Interviewer: What is the target?

Designer: It is SKA complex subunit 1 from placental mammals, part of a complex that helps link chromosomes to spindle microtubules.

Interviewer: And the site? We start with a 77-residue minibinder.

The target sequence is: MASDLEQLCSHVNEKIGNIKKTLSLRNCGQEPTLKTILNKIGDEIIVVNELLNKLELEIQYQEQTNSSLKYMKSRLTYCKINEVIKEINKAVISKYKILHQPKKSMNSVARNLYHRFIDEETKDTKGHYFIVEADIKEFTTLKVDKKFHMLLNILRHCRRLSEVRGGGLTRYVIT

The starting binder is: NAEEFRMLRRNMRFLRRGLRQLARILARIRRLLRQGMSRRNYRIIARGKRQIENIADGMEEILRILRQIYRELEAQQ

Predicted complex (target, then binder):
């Protein structure tokens, strides 16, 4: 998202620079060469127009996203945020307690969870604590609904967790 | 953040105005080339070239300002 706006600005800047560079070429004022230069500048102007349309849409998208985040933050109380963080930490502790307990002490439920946790690990989550929606449902009383996902966006924005997607599964890495 | 987005939109309008001016000047120069290169047409084309350069410089400055405003938005986390 942030890189999209910066990339669009860079592309426009590059094309404006191309217009200036092409215009500065001197070719003794010969008509066919000058016509070619002007046609090249015309093509760059068409591309710049397309890039400005995209840039305008990106600015609108960024503004809408920012307003949505601001609204979500204003609706959540400090107490509610702390309660959700506490429940998320509870899920993390519960998951990794199972991963670190002796295998001979596991009942069938714990062994099934253990195998799921191992299957869910990826190269991007190695060395990090992470949970998935199923862990939140298993170990907490939180409902996984639209309100919960709004809160996760706020926590990600505040750099309290990261989102890693793969294989149709979203992983929440604790940071 | 409302102020920053207002500034972004204002600078976008300036970029669009600059682009329209470039297109008009270019179209005029192309028309003069089809008429042939007289002394008068050469002088008009030379003036048009300088106008395009000035507008392009202004658009580069507007892009710099727009990028700066966006970086300020990113910093407001």
């Amino acid at each position: 998202m942030a890189s999209d706006l910066e990339q669009l600005c860079s592309h426009v800047n590059e094309k404006i620079g191309n217009i200036k560079k092409t215009l500065s070429l001197r070719n003794c004022g010969q008509e066919p060469t000058l016509k070619t230069i002007l046609n090249k500048i015309g093509d760059e102007i068409i591309v710049v127009n397309e890039l400005l349309n995209k840039l305008e849409l990106e600015i609108q998208y960024q503004e809408q996203t920012n307003s949505s985040l601001k609204y979500m933050k204003s609706r959540l109380t400090y107490c509610k945020i702390n309660e959700v963080i506490k429940e998320i930490n509870k899920a993390v502790i519960s998951k990794y307690k199972i991963l670190h307990q002796p295998k001979k002490s596991m009942n069938s439920v714990a062994r099934n969870l253990y195998h799921r946790f191992i299957d869910e690990e990826t190269k991007d989550t190695k060395g990090h604590y992470f949970i998935v929606e199923a862990d939140i449902k298993e170990f907490t009383t939180l409902k996984v609904d639209k309100k919960f996902h709004m809160l996760l966006n706020i926590l990600r924005h505040c750099r309290r967790l990261s989102e890693v997607r793969g294989g149709g599964l979203t992983r929440y890495v604790i940071t | 953040n409302a102020e920053e987005f207002r500034m972004l939109r204002r600078n976008m309008r300036f970029l669009r105005r600059g682009l329209r001016q470039l297109a008009r000047i270019l179209a005029r120069i192309r028309r003069l080339l089809r008429q042939g290169m007289s002394r008068r047409n050469y002088r008009i084309i030379a003036r048009g070239k300088r106008q395009i350069e000035n507008i392009a410089d202004g658009m580069e400055e507007i892009l710099r300002i727009l990028r700066q405003i966006y970086r300020e938005l990113e910093a407001q986390q």

Designer: The binder's two helices lie along a helical stretch near the target's N-terminus, where leucines and isoleucines run between polar and charged residues. All the structures and binding effects we discuss are predictions, with no measurement behind them. Each mutant is compared with the parent, the best design so far, and replaces it only by ranking higher.

Interviewer: What happens with Arg16Lys and Glu60Gln in the binder?

Designer: The mutant ranks about level with the parent. Lys16 keeps the salt bridge to target Glu56 but loses the hydrogen bond to Asn53. Gln60 trades a salt bridge with target Lys20 for hydrogen bonds to Lys20 and Asn13, while still touching Ile16. Elsewhere, binder Arg67 loses its hydrogen bond to Ser10. The gains and losses may balance.

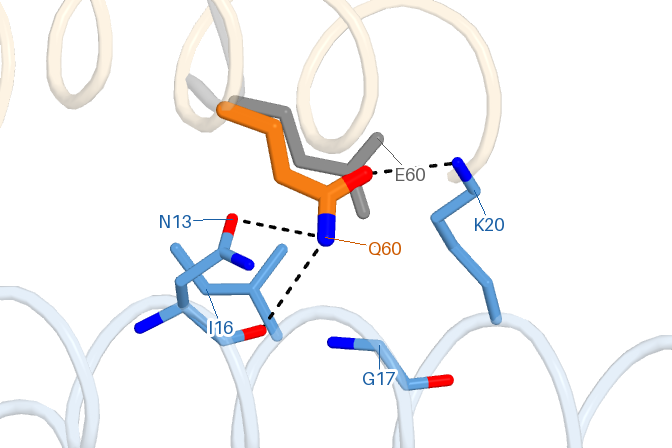
Glu60Gln with target Asn13, Ile16, Gly17 and Lys20, showing the old side chain in gray, the new one in orange and the target's residues in blue. In every panel, a dashed line is a polar contact in that particular model; a bond that most other predictions lack is treated as absent in the text.

Interviewer: How about Phe5Asn?

Designer: It ranks far lower. In the parent's first helix, Phe5 lies against target Gln62, Glu63 and Asn66. Even polar side chains have carbon stems that a ring can cover, and the smaller asparagine probably cannot do that job. The mutant has no reliable placement on the target.

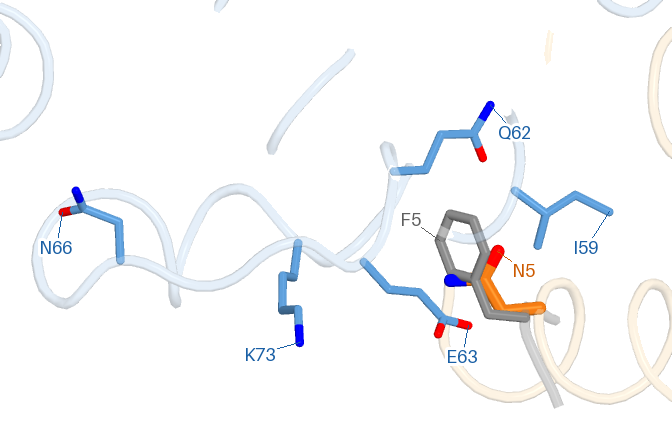
Phe5Asn with target Ile59, Gln62, Glu63, Asn66 and Lys73.

Interviewer: And Leu63Ala, on the binder's second helix?

Designer: This mutant falls far below the parent, and its binding mode is uncertain. Leu63 nestles against target Val12 and Asn13. Alanine offers only a methyl group, so it probably leaves a gap between the helices.

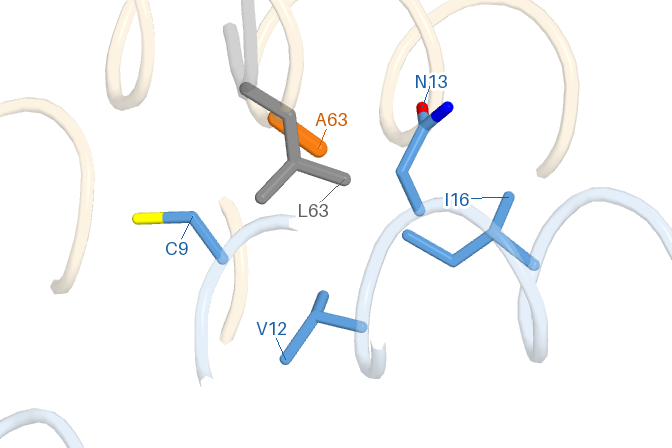
Leu63Ala with target Cys9, Val12, Asn13 and Ile16.

Interviewer: What does Arg30Trp with Leu63Trp do?

Designer: The pair ranks much lower, with no dependable model of the complex. The parent's Arg30 hydrogen-bonds to target Asn39 and the backbone of Leu38. Tryptophan may be unable to reproduce that, or it may crowd the space at binder position 63. Either edit could be responsible.

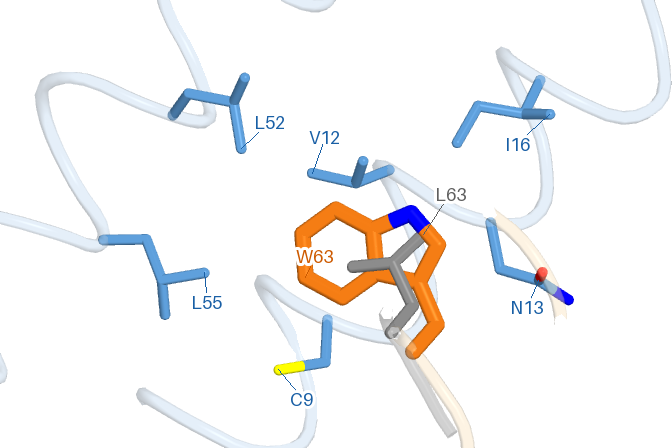
Leu63Trp with target Cys9, Val12, Asn13, Ile16, Leu52 and Leu55.

Interviewer: Suppose we combine Ala56Ser and Leu63Phe.

Designer: That ranks far lower too, and its position on the target is unresolved. Binder Ala56 sits against target Lys20, so serine adds a hydroxyl at a close contact, while phenylalanine puts a rigid ring where leucine fits. I suspect position 63 needs a particular size and shape, but only the alanine edit tests it alone.

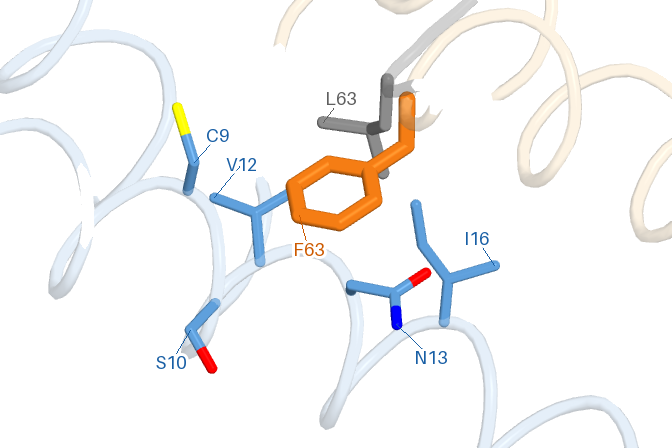
Leu63Phe with target Cys9, Ser10, Val12, Asn13 and Ile16.

Interviewer: What about Arg67Leu with Tyr70Asp?

Designer: This mutant ranks higher and becomes the parent. Leu67 gives up arginine's salt bridge to target Glu6 and hydrogen bond to Ser10, and rests against Glu6 and Cys9. Asp70 keeps tyrosine's contact with target Leu5, loses Gln62 and hydrogen-bonds to Ser3, though its negative charge lies near Glu6. Binder Leu63 and Leu66 now reach Cys9 as well. A closer hydrophobic fit around that cysteine may explain the gain, but the credit belongs to the pair.

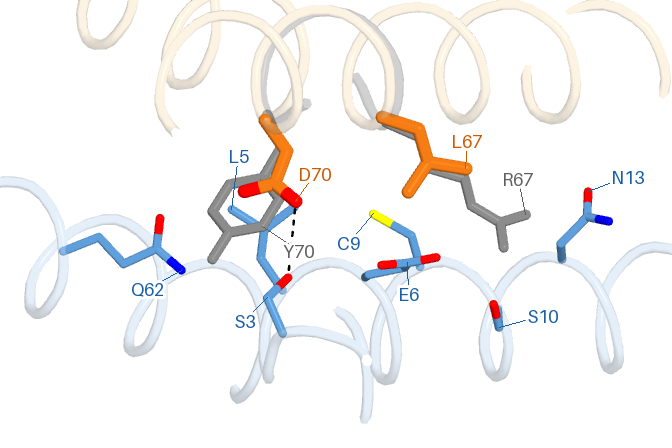
Tyr70Asp and Arg67Leu with target Ser3, Leu5, Glu6, Cys9, Ser10, Asn13 and Gln62.

Interviewer: And Gln77Leu, at the binder's C-terminus?

Designer: It ranks higher, so Leu77 is carried forward. Gln77 only grazes target Asn66, Leu69 and His157, and leucine makes no consistent contact with the target. Binder Asn1 also loses its hold on Asn66. The contacts do not explain this improvement.

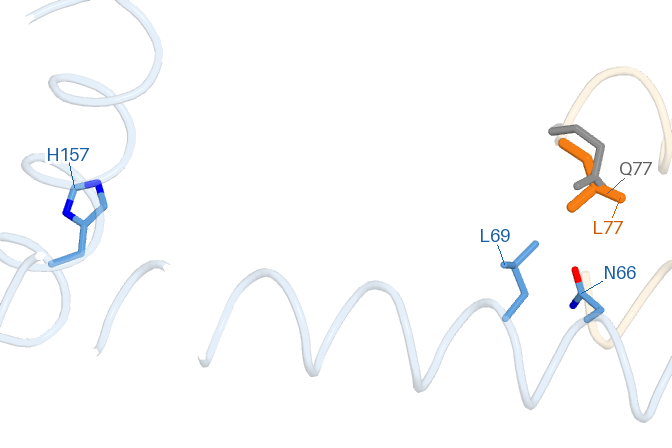
Gln77Leu with target Asn66, Leu69 and His157.

Interviewer: How do Arg16Leu and Leu19Asp fare together?

Designer: They rank far lower, leaving no trustworthy binding mode. Binder Arg16 touches target Leu52 and bonds to Asn53 and Glu56, and leucine cannot form those polar links. Leu19 lies among target Ile45, Val48, Asn49 and Leu52, a largely hydrophobic patch where burying aspartate's charge is likely costly. Both edits could contribute.

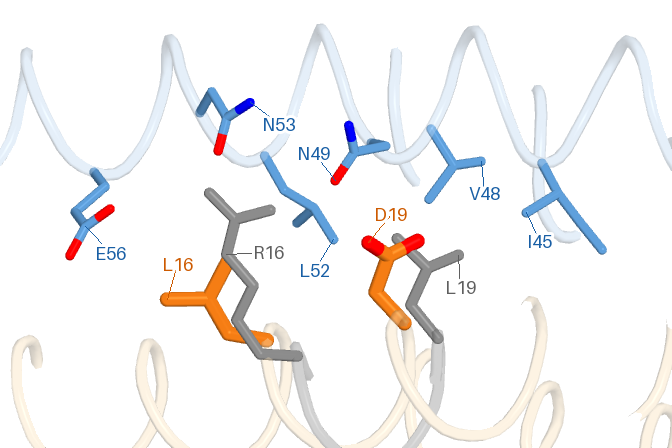
Leu19Asp and Arg16Leu with target Ile45, Val48, Asn49, Leu52, Asn53 and Glu56.

Interviewer: What of Arg16His with Leu67Trp?

Designer: The ranking is much lower, and the docking is uncertain. Histidine is shorter than arginine and usually uncharged, so it probably loses the salt bridge to target Glu56. Tryptophan may also be too large for leucine's place beside target Glu6 and Cys9. I cannot separate the two effects.

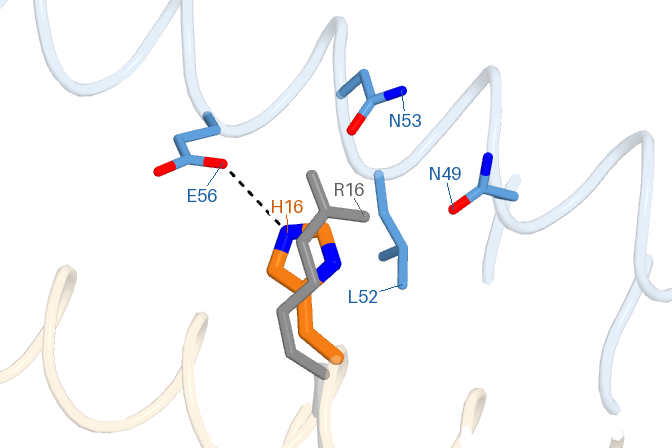
Arg16His with target Asn49, Leu52, Asn53 and Glu56.

Interviewer: Where does Asp70Ile land?

Designer: Roughly even with the parent, so Asp70 stays. Isoleucine loses the hydrogen bond to target Ser3 but removes the like charge near Glu6, and it touches both Leu5 and Cys9. Binder Arg71 gains a salt bridge to Glu6. Position 70 seems to accept either chemistry, which suggests that aspartate itself is not essential to the earlier gain.

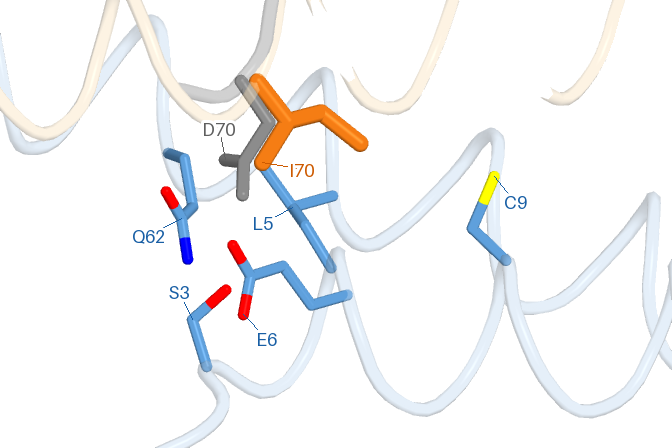
Asp70Ile with target Ser3, Leu5, Glu6, Cys9 and Gln62.

Interviewer: And Phe5Ser with Leu26Tyr?

Designer: This one ranks far lower. Ser5 keeps only target Glu63 of the ring's neighbours. Tyr26 retains leucine's contacts with target Leu38 and Ile41, adds Gly42 and Ile45, and hydrogen-bonds to the Leu38 backbone. Nearby, binder Leu22 takes over from Leu19 against target Ile45, and the binder's own Ile45 leaves target Leu34. Given Phe5Asn, losing the ring is a plausible cause, though tyrosine may disturb the fit too.

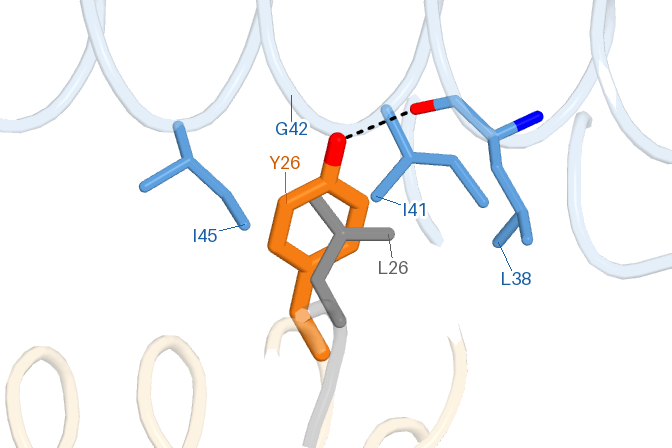
Leu26Tyr with target Leu38, Ile41, Gly42 and Ile45.

Interviewer: What comes of Leu8Phe and Leu67Ile?

Designer: A much lower ranking. Phe8 extends leucine's contact with target Ile59 to Leu5 and Leu55, and Ile67 still meets Glu6 and Cys9. Binder Phe5 gains Ile59, and Arg71 pairs with Glu6. However, binder Met12, Leu19 and Ile45 lose target Ile59, Leu52 and Leu34, respectively. The larger ring or the differently branched isoleucine may upset how the long helices sit together.

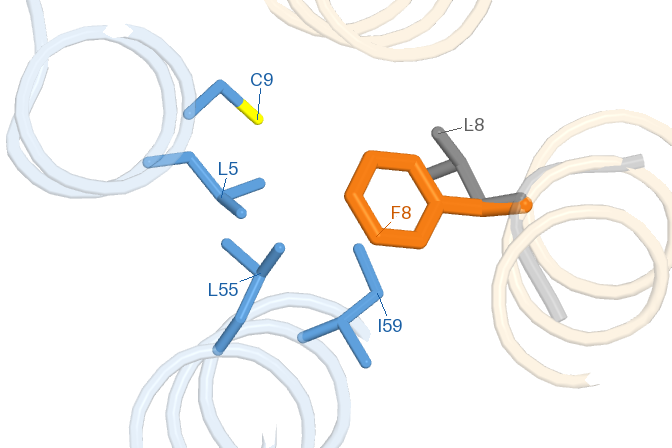
Leu8Phe with target Leu5, Cys9, Leu55 and Ile59.

Interviewer: How does Leu67Phe with Glu74Val compare?

Designer: The ranking hardly moves, and neither edit is kept. Phe67 preserves the contacts with target Glu6 and Cys9 and adds Ser10, so a ring of this size appears to fit. Val74 has no lasting target contact, shedding both glutamate's hydrogen bond to Ser3 and its like charge near Glu6. Those changes may cancel.

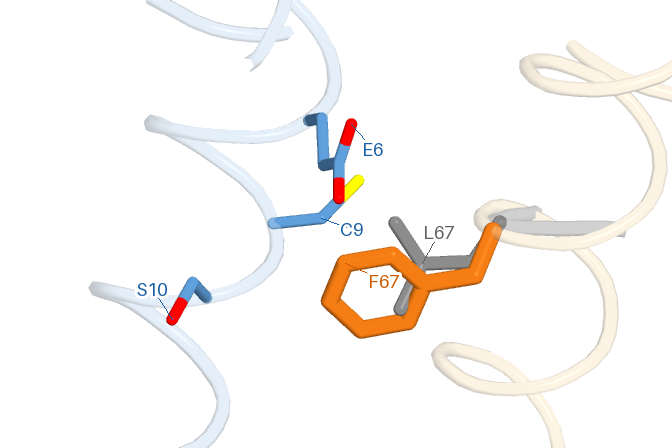
Leu67Phe with target Glu6, Cys9 and Ser10.

Interviewer: What about Phe5Arg with Leu66Met?

Designer: The mutant ranks far below the parent. Arg5 hydrogen-bonds to target Gln62 and touches Glu63, but loses Asn66. Met66 only brushes target Cys9, Leu55 and Ile59, whereas leucine sits steadily against Cys9. The binder shifts, with its Leu8 leaving target Ile59 and its Ile45 leaving Leu34. This again suggests that a polar side chain is a poor substitute for Phe5, although methionine may share the blame.

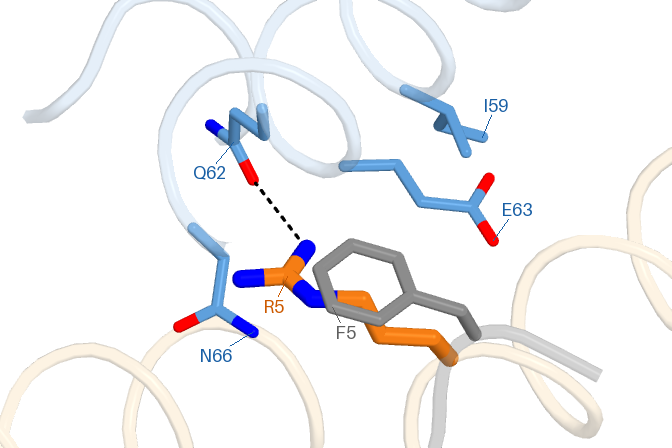
Phe5Arg with target Ile59, Gln62, Glu63 and Asn66.

Interviewer: And Leu19Asn together with Lys49Trp?

Designer: That ranks higher, and both edits enter the parent. Lys49 touches only target Leu23, whereas tryptophan spreads across Leu23, Arg26, Ile37 and Leu38. Asn19 gives up much of leucine's hydrophobic contact, but keeps target Val48 and hydrogen-bonds to the backbone of target Ile45. Binder Leu22 now covers that isoleucine, while binder Ile45 loses Leu34. The broad tryptophan ring plausibly drives the gain, but neither edit is tested alone. Asparagine also shows that position 19 can accept a neutral polar group in this setting.

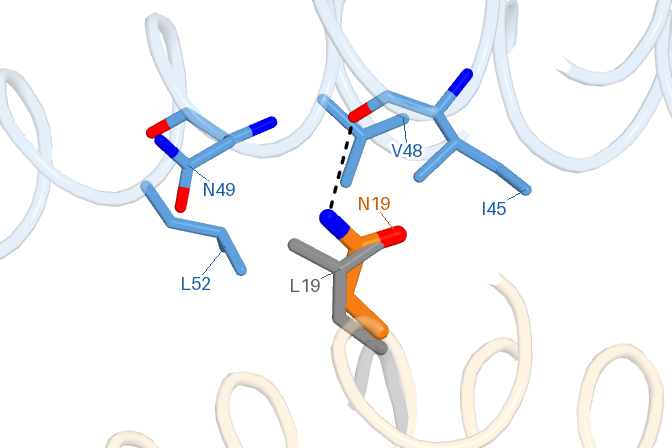
Leu19Asn with target Ile45, Val48, Asn49 and Leu52.

Interviewer: What do Glu60Gln and Leu66Ile do to this parent?

Designer: They leave its ranking essentially unchanged and are not adopted. Gln60 replaces the salt bridge to target Lys20 with hydrogen bonds to Lys20 and Asn13, and stays against Ile16. Ile66 only skims target Leu5 and Cys9, so leucine's firmer contact with Cys9 seems dispensable here.

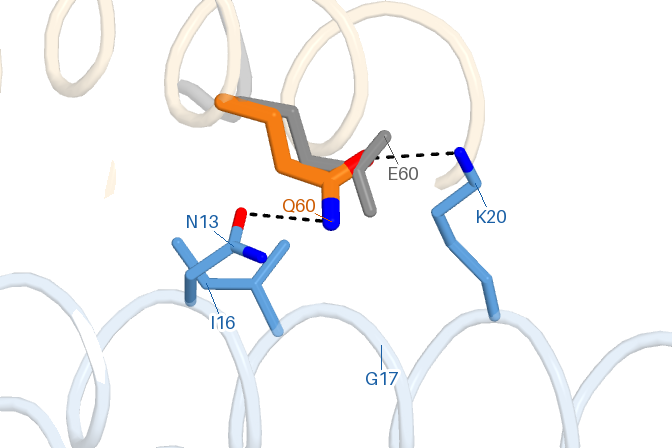
Glu60Gln with target Asn13, Ile16, Gly17 and Lys20.

Interviewer: And Glu60Gln alone?

Designer: Alone, it ranks about the same, so Glu60 remains. The same hydrogen bonds replace the salt bridge, and the contact with target Ile16 persists. A similarly shaped neutral side chain apparently serves as well as the charged one.

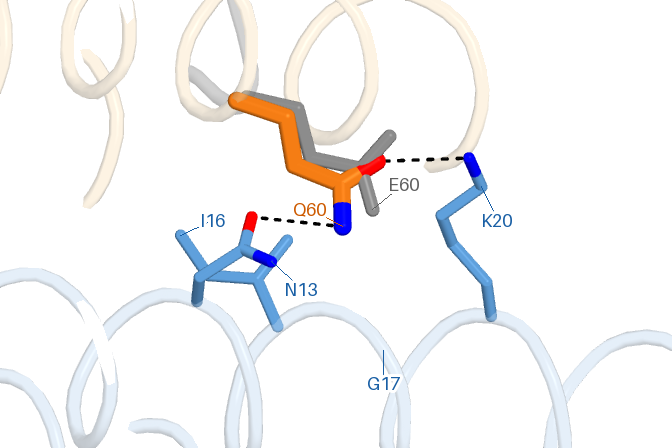
Glu60Gln with target Asn13, Ile16, Gly17 and Lys20.

Interviewer: What if Met12Val accompanies Glu60Gln?

Designer: There is no clear difference in rank, and the parent stands. Gln60 makes the same contacts as before. Binder Met12 reaches target Leu52, Leu55, Glu56 and Ile59, while the shorter valine keeps only Leu55. Since Glu60Gln is neutral alone, valine appears tolerated, though the contacts do not show why so much loss costs so little.

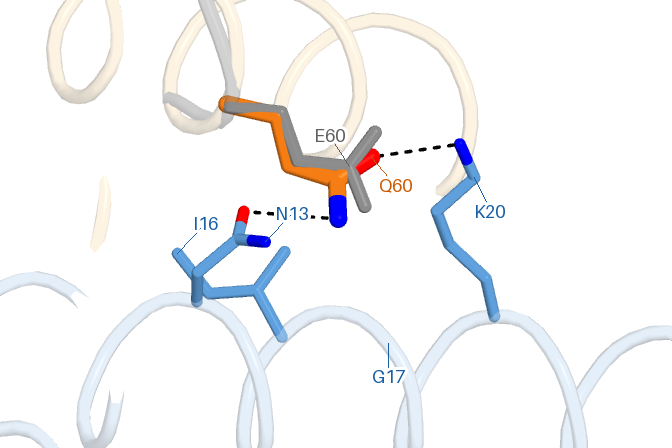
Glu60Gln with target Asn13, Ile16, Gly17 and Lys20.

Interviewer: Which design is best overall?

Designer: The one carrying Leu19Asn, Lys49Trp, Arg67Leu, Tyr70Asp and Gln77Leu. It ranks far higher than the start, and its interface is predicted with confidence.

Its sequence is: NAEEFRMLRRNMRFLRRGNRQLARILARIRRLLRQGMSRRNYRIIARGWRQIENIADGMEEILRILLQIDRELEAQL

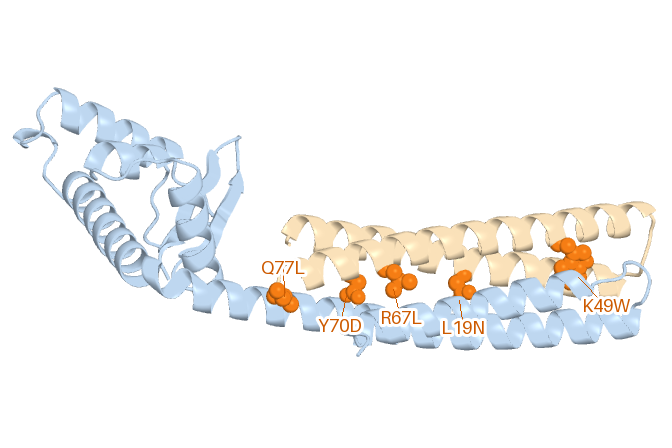
The whole final complex, with the target in pale blue, the binder in pale orange and the side chains that differ from the start as orange spheres.

Interviewer: So what does this target want from a binder?

Designer: The predictions favor a long hydrophobic seam across both binder helices. The clearest needs are the Phe5 ring against target Gln62, Glu63 and Asn66, and Leu63 against Cys9, Val12 and Asn13. They also favor, as parts of paired edits, leucine at binder position 67 beside target Cys9 and tryptophan at 49 over target Leu23, Ile37 and Leu38. Binder Leu8, Leu15, Leu22 and Leu26 help fill out the seam.

Among the polar contacts, they favor a long positive side chain at binder position 16 for target Glu56, and the best design keeps Arg30 bonded to target Asn39. There is more freedom at binder positions 12, 60 and 70, and Leu77 is favored for reasons that remain unclear.

The predictions argue against polar replacements for Phe5 and against shrinking Leu63. Large rings at binder positions 8 and 63, tryptophan at 67 and aspartate at 19 also look risky, though each appears only alongside another edit. Extra contacts at one residue are a poor guide if the fit loosens elsewhere along the helices.